Student: The target is the bacterial UPF0234 protein Dacet_2763: MASFDVVNELDLQELDNAVNLVRKEADSRYDFRGSNTEIDLNKKDKVIKIITSDDMKVQAIKEMLVKHASKRGIDGRVFEFGEPENTSKGARKFEIKAVEGLGKDNAKKIVKMIKELKLKVNPSIMDDRVRVEGKKLDDLQQVMHMLKASELDVPLQYVNMK

The starting binder is this nanobody: QVQLVESGGGLVQAGGSLRLSCAASGRISSNYIFGWFRQAPGKEREFVAAINWGGPATYYADSVKGRFTISRDNAKNTVYLQMNSLKPEDTAVYYCAASRNLADILLGLEGANYWGQGTQVTVSS

With each chain numbered sequentially, how does it sit?

Tutor: All structures and binding outcomes here are computer predictions, not measurements. In the binder's CDR3, L102 lies against target F4, M144, Y158 and M161, with a backbone-to-backbone hydrogen bond to Y158. Binder L106, L107 and L109 line the target helix bearing L137, Q141, M144 and K148. Binder I33 in CDR1 joins A57 and Y59 in CDR2 around target M161.

Student: The first design combines T58D and L109I. Binder T58, in CDR2, grazes target M161, while L109 rests against target K148. Can it out-bind the start?

Tutor: No, it is predicted to fall far short, with no reliable placement on the target. A charge near the nonpolar methionine may be costly, or isoleucine's branching may strain CDR3. The start remains the parent, the best design so far.

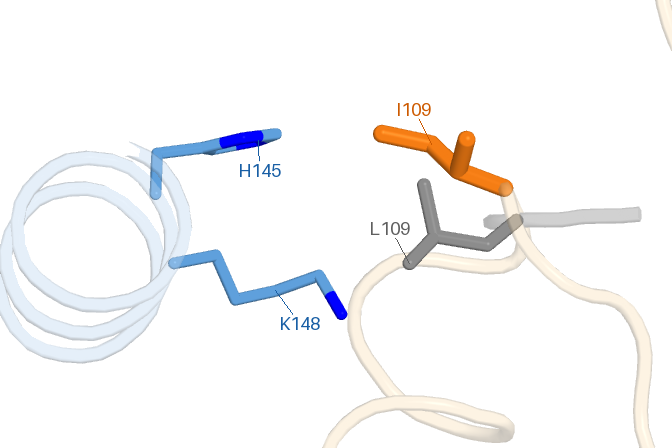
L109I beside target H145 and K148, with the old side chain gray, the new one orange and target residues blue. In every panel, a dashed line is a polar contact in that particular model; only those that persist from model to model count as bonds in the text.

Student: Binder I33 touches target M161, and A57 touches target M161 and K162. Suppose I33M and A57F are present. Is this a poorer binder?

Tutor: Yes, a much poorer one in the prediction, and its position is uncertain. A longer chain and a bulky ring may crowd target M161, though either alone could be responsible.

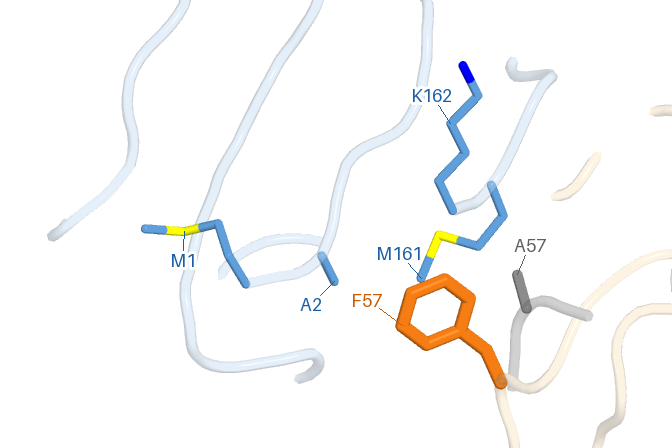
A57F with target M1, A2, M161 and K162.

Student: Binder S99, in CDR3, has no consistent target contact. Does S99N help or hurt?

Tutor: It hurts predicted binding, and no dependable complex emerges. The contacts do not explain this; perhaps the small serine supports the loop's shape.

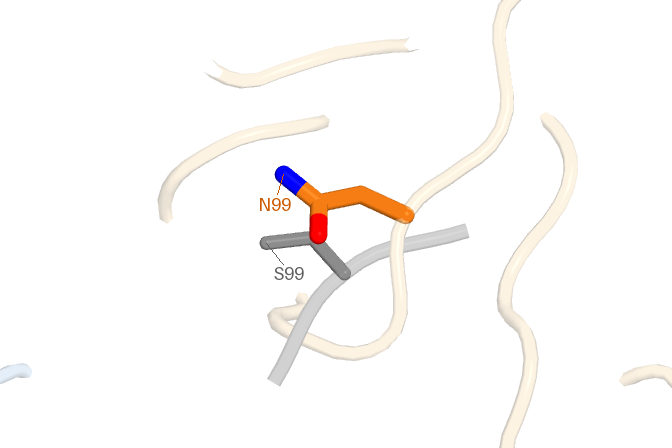
S99N, with no target residue near enough to draw.

Student: Binder A50 in CDR2 just brushes target M161, as N101 in CDR3 does target Y158. Can A50I with N101L out-bind the parent?

Tutor: No, its computed binding falls far short, without a clear docking arrangement. Isoleucine may need too much room, or leucine may displace a useful polar group.

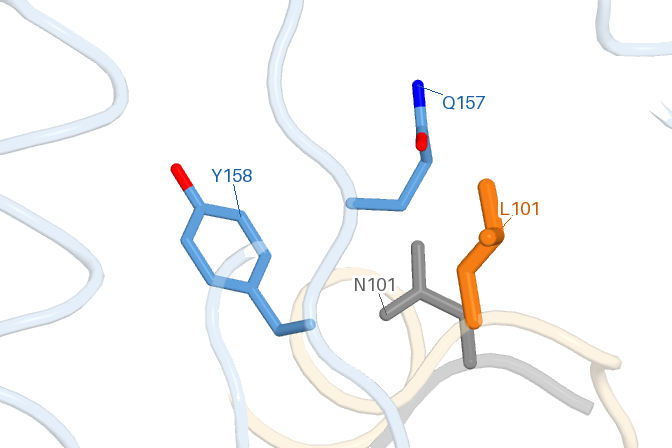
N101L near target Q157 and Y158.

Student: Binder L107 leans on target Q141 and M144. Suppose it becomes aspartate, L107D. Does binding suffer?

Tutor: Yes, it is predicted to suffer badly, and the binder cannot be placed reliably. A short, charged side chain probably cannot cover target M144 as leucine does, and stripping water from a carboxylate is costly.

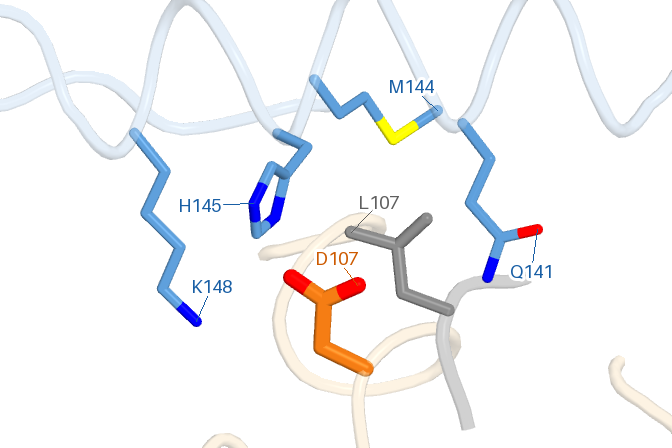
L107D facing target Q141, M144, H145 and K148.

Student: Binder A57 meets target M161 and K162, whereas A112 in CDR3 has no lasting contact. Does A57S with A112Y help or hurt?

Tutor: It hurts modelled binding and leaves the geometry unresolved. Serine may suit the nonpolar contact less well, or tyrosine may disturb CDR3.

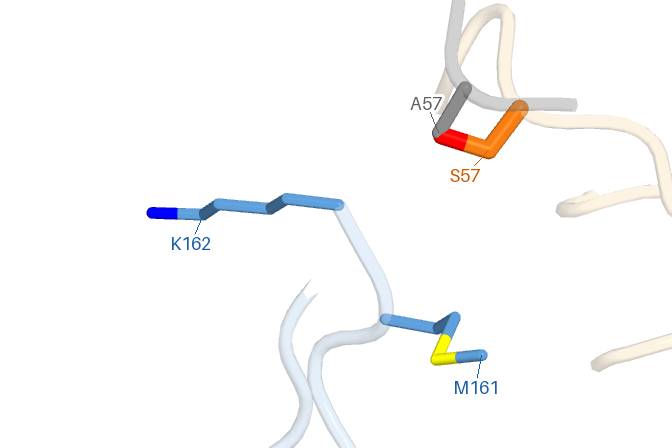
A57S beside target M161 and K162.

Student: Binder N52 in CDR2 only skims target M161, and N101 only skims target Y158. Can N52M with N101D out-bind the parent?

Tutor: Yes, it is predicted to, and it becomes the parent. M52 lies against target M161, while D101 meets target Q157 and hydrogen-bonds to the backbone of Y158. Binder L102, L106 and L107 gain target V159, M161 and H145, respectively. Meanwhile, binder I33 and A57 lose target M161, and framework F47 loses target L137. A carboxylate is a good acceptor for a backbone NH, which may explain the gain, but this design cannot separate the substitutions.

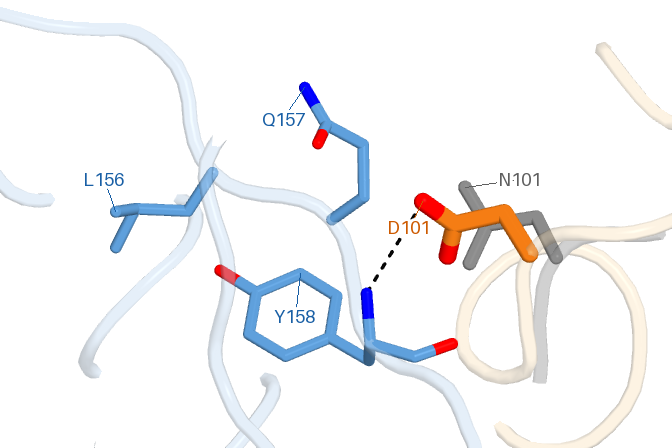
N101D with target L156, Q157 and Y158.

Student: Binder M52 now contacts target M161, and L107 spans target Q141, M144 and H145. Suppose M52F and L107S are present. Is the binder poorer?

Tutor: Yes, far poorer by prediction, with no trustworthy bound structure. Serine probably leaves the helix uncovered, and the rigid ring may also fit badly.

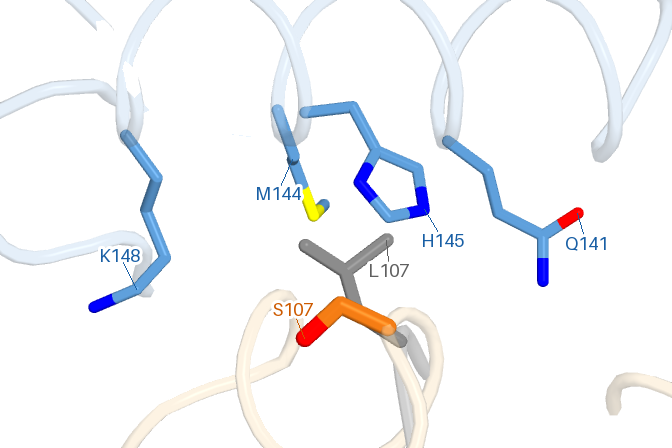
L107S, laid onto the parent's pose, with target Q141, M144, H145 and K148.

Student: Binder D101 touches target Q157 and bonds to Y158's backbone. Binder L106 touches target M161 and makes a backbone hydrogen bond to target Q141. Does D101S with L106G help or hurt?

Tutor: It greatly hurts expected binding, and the placement is unclear. Serine may not reach the strand, while glycine removes a nonpolar side chain and could loosen the loop.

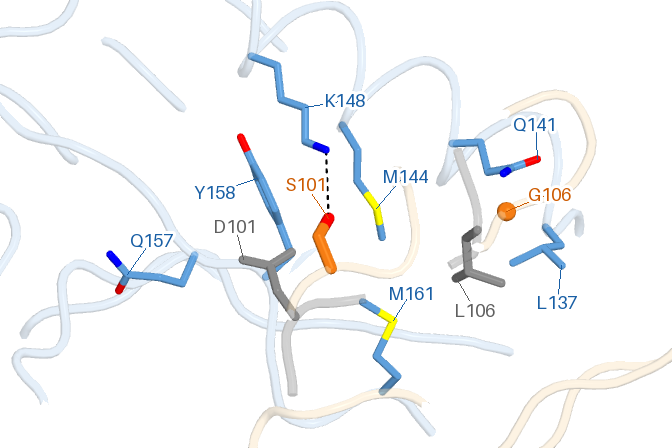
D101S and L106G among target L137, Q141, M144, Q157, Y158 and M161.

Student: Binder L102 nestles among target F4, M144, Y158, V159 and M161, and L106 also reaches target M161. Can L102D with L106M out-bind the parent?

Tutor: No, the prediction puts it far behind, with no settled complex. Burying a charge in that hydrophobic patch is the likelier problem, although L106M may contribute.

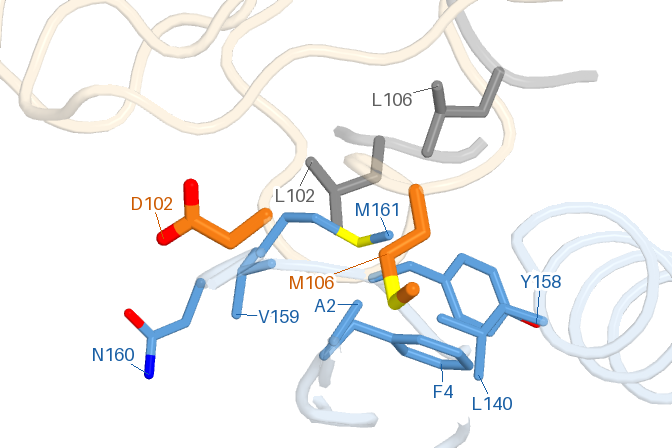
L102D and L106M, laid onto the parent's pose, near target F4, L140, Y158, V159 and M161.

Student: Binder L109 rests against target K148. Suppose L109S is present. Is binding weaker?

Tutor: No, it is computed to be about as good, and the parent stays. S109 makes no consistent contact, and a salt bridge from binder R100 to target D11 also disappears. Both interactions therefore seem dispensable here.

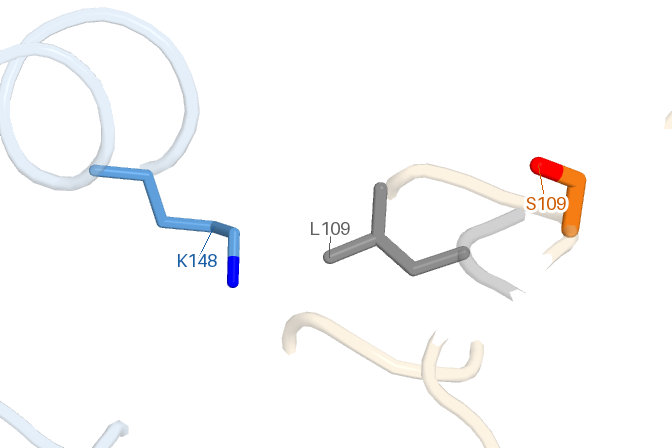
L109S near target K148.

Student: Binder L106 has its contact with target M161 and its backbone bond to target Q141. Does L106S alone help or hurt?

Tutor: It hurts severely in the prediction, leaving no credible binding geometry. Serine can make the same backbone bond in principle, so leucine's nonpolar bulk probably matters, whether for covering the target or bracing the loop.

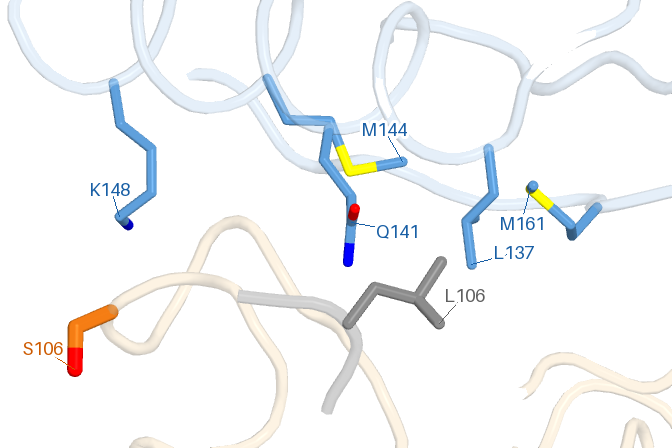
L106S, laid onto the parent's pose, with target L137, Q141, M144 and M161.

Student: Binder Y59 lies against target L137 and M161, and L107 against target Q141, M144 and H145. Can Y59F with L107D beat the parent?

Tutor: No, modelled binding falls far short, and the orientation is uncertain. L107D alone is very damaging in the starting design and could account for this, so the value of the tyrosine hydroxyl remains unknown.

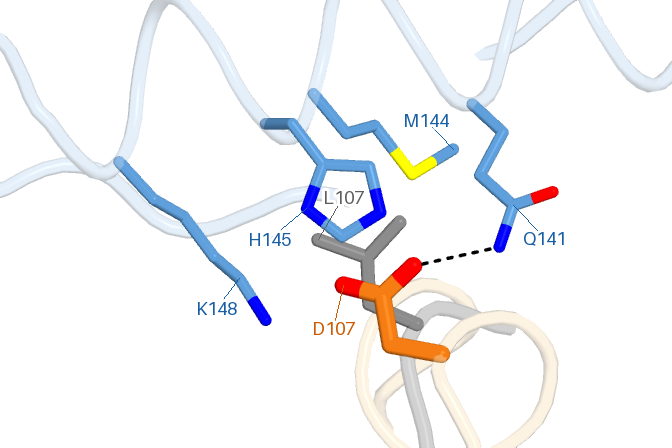
L107D beside target Q141, M144, H145 and K148.

Student: Suppose that same leucine, on target Q141, M144 and H145, takes the substitution L107M. Is this a poorer binder?

Tutor: Yes, it is predicted to be poorer. M107 keeps target M144 and H145 but loses Q141, and binder L106 loses target M161. The setback is smaller than with aspartate, suggesting that hydrophobicity does part of the job and leucine's branched shape adds to it.

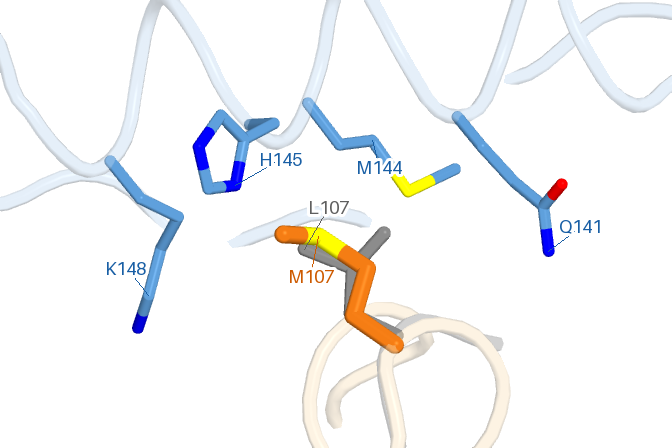
L107M with target Q141, M144, H145 and K148.

Student: Binder D101 meets target Q157 and the backbone of Y158. Does D101S by itself help or hurt?

Tutor: It hurts computed binding greatly, and no reliable complex remains. Polarity alone seems insufficient: a short, neutral hydroxyl probably cannot reproduce the carboxylate's hydrogen bond.

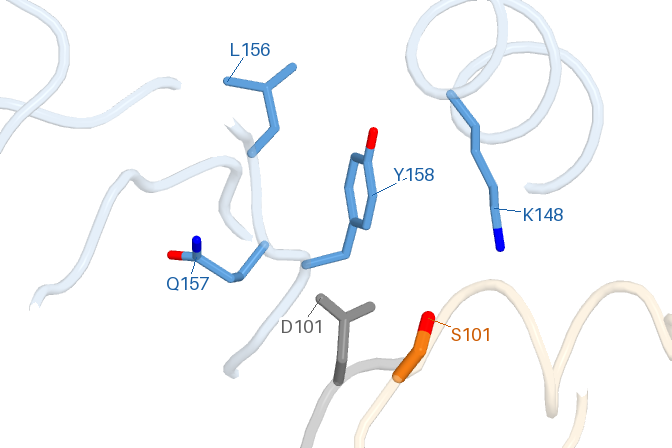
D101S near target K148, L156, Q157 and Y158.

Student: Binder M52 touches target M161, and A103 in CDR3 touches target Y158. Can M52A with A103Y out-bind the parent?

Tutor: Yes, by prediction it can, and it becomes the parent. A52 still meets target M161, and Y103 reaches target M144, K148 and Y158. Binder I33 and A57 regain target M161, with A57 also gaining target K162. The binder's R100 salt bridge goes, as do the contacts of L102 with target V159 and L106 with target M161. Alanine may let its neighbours close in, or the ring may add useful surface; this design alone cannot tell.

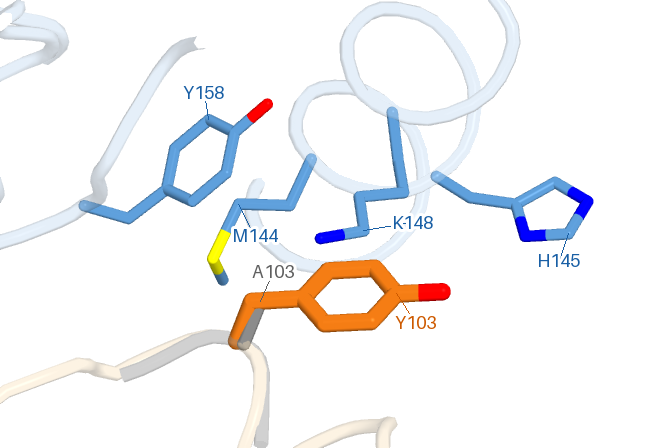
A103Y with target M144, H145, K148 and Y158.

Student: Binder Y103 now covers target M144, K148 and Y158. Suppose Y103A restores the alanine. Is the binder poorer?

Tutor: No, it is predicted to be better, and it becomes the parent. A103 touches target M144 and Y158, and binder L109 regains target K148, though L106 no longer rests against target Q141. Tyrosine may have been crowding L109. This design differs from the N52M, N101D parent only by M52A, so that substitution earns the credit for the preceding gain.

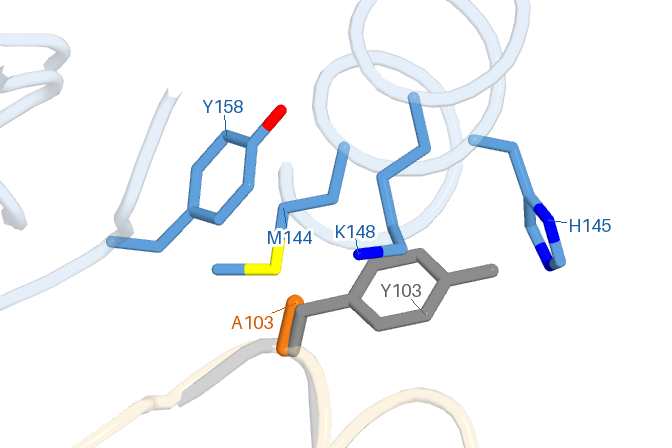
Y103A with target M144, H145, K148 and Y158.

Student: Binder A50 grazes target M161, while D101 touches target Q157 and Y158 and bonds to the latter's backbone. Does A50W with D101K help or hurt?

Tutor: It hurts predicted binding greatly, with no convincing placement, so the parent stays. Lysine's side chain cannot accept that hydrogen bond, and tryptophan may be too large. Either could explain the loss.

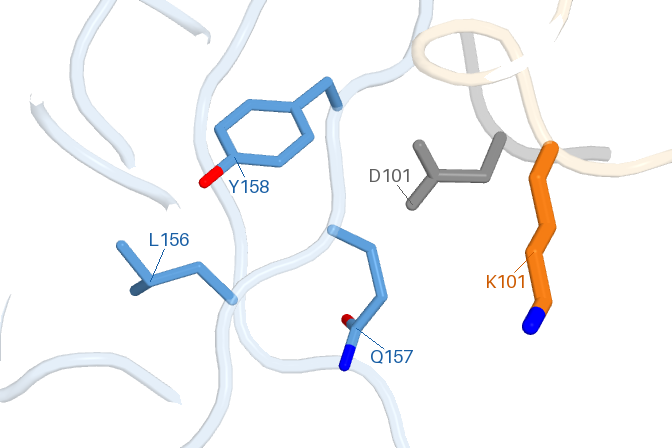
D101K near target L156, Q157 and Y158.

Student: Which design is best overall?

Tutor: The one carrying N52A and N101D relative to the start. It is predicted to bind far better than the start, with a confidently modelled interface. Its sequence is: QVQLVESGGGLVQAGGSLRLSCAASGRISSNYIFGWFRQAPGKEREFVAAIAWGGPATYYADSVKGRFTISRDNAKNTVYLQMNSLKPEDTAVYYCAASRDLADILLGLEGANYWGQGTQVTVSS

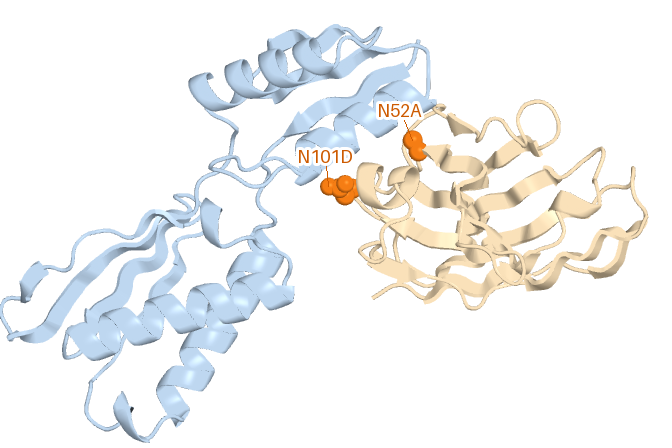
The final complex, with the target pale blue, the binder pale orange and side chains differing from the start as orange spheres.

Student: What does this target want from a binder?

Tutor: The predictions favor a leucine-rich CDR3: L102 in the hydrophobic patch of target F4, M144, Y158 and M161, with L106 and L107 against the helix around target Q141 and M144. Single substitutions support the last two, while L102's case rests mainly on its contacts. They also favor aspartate at binder 101, bonding to the backbone of target Y158, and small alanines at binder 52 and 103. Binder I33, A57 and Y59 complete the surface around target M161, whereas binder 109 tolerates serine.

They disfavor serine at binder 101 or 106, aspartate or even methionine at 107, asparagine at 99 and tyrosine at 103. Added bulk at binder 50 or 57 also looks risky, though that evidence comes only from paired substitutions.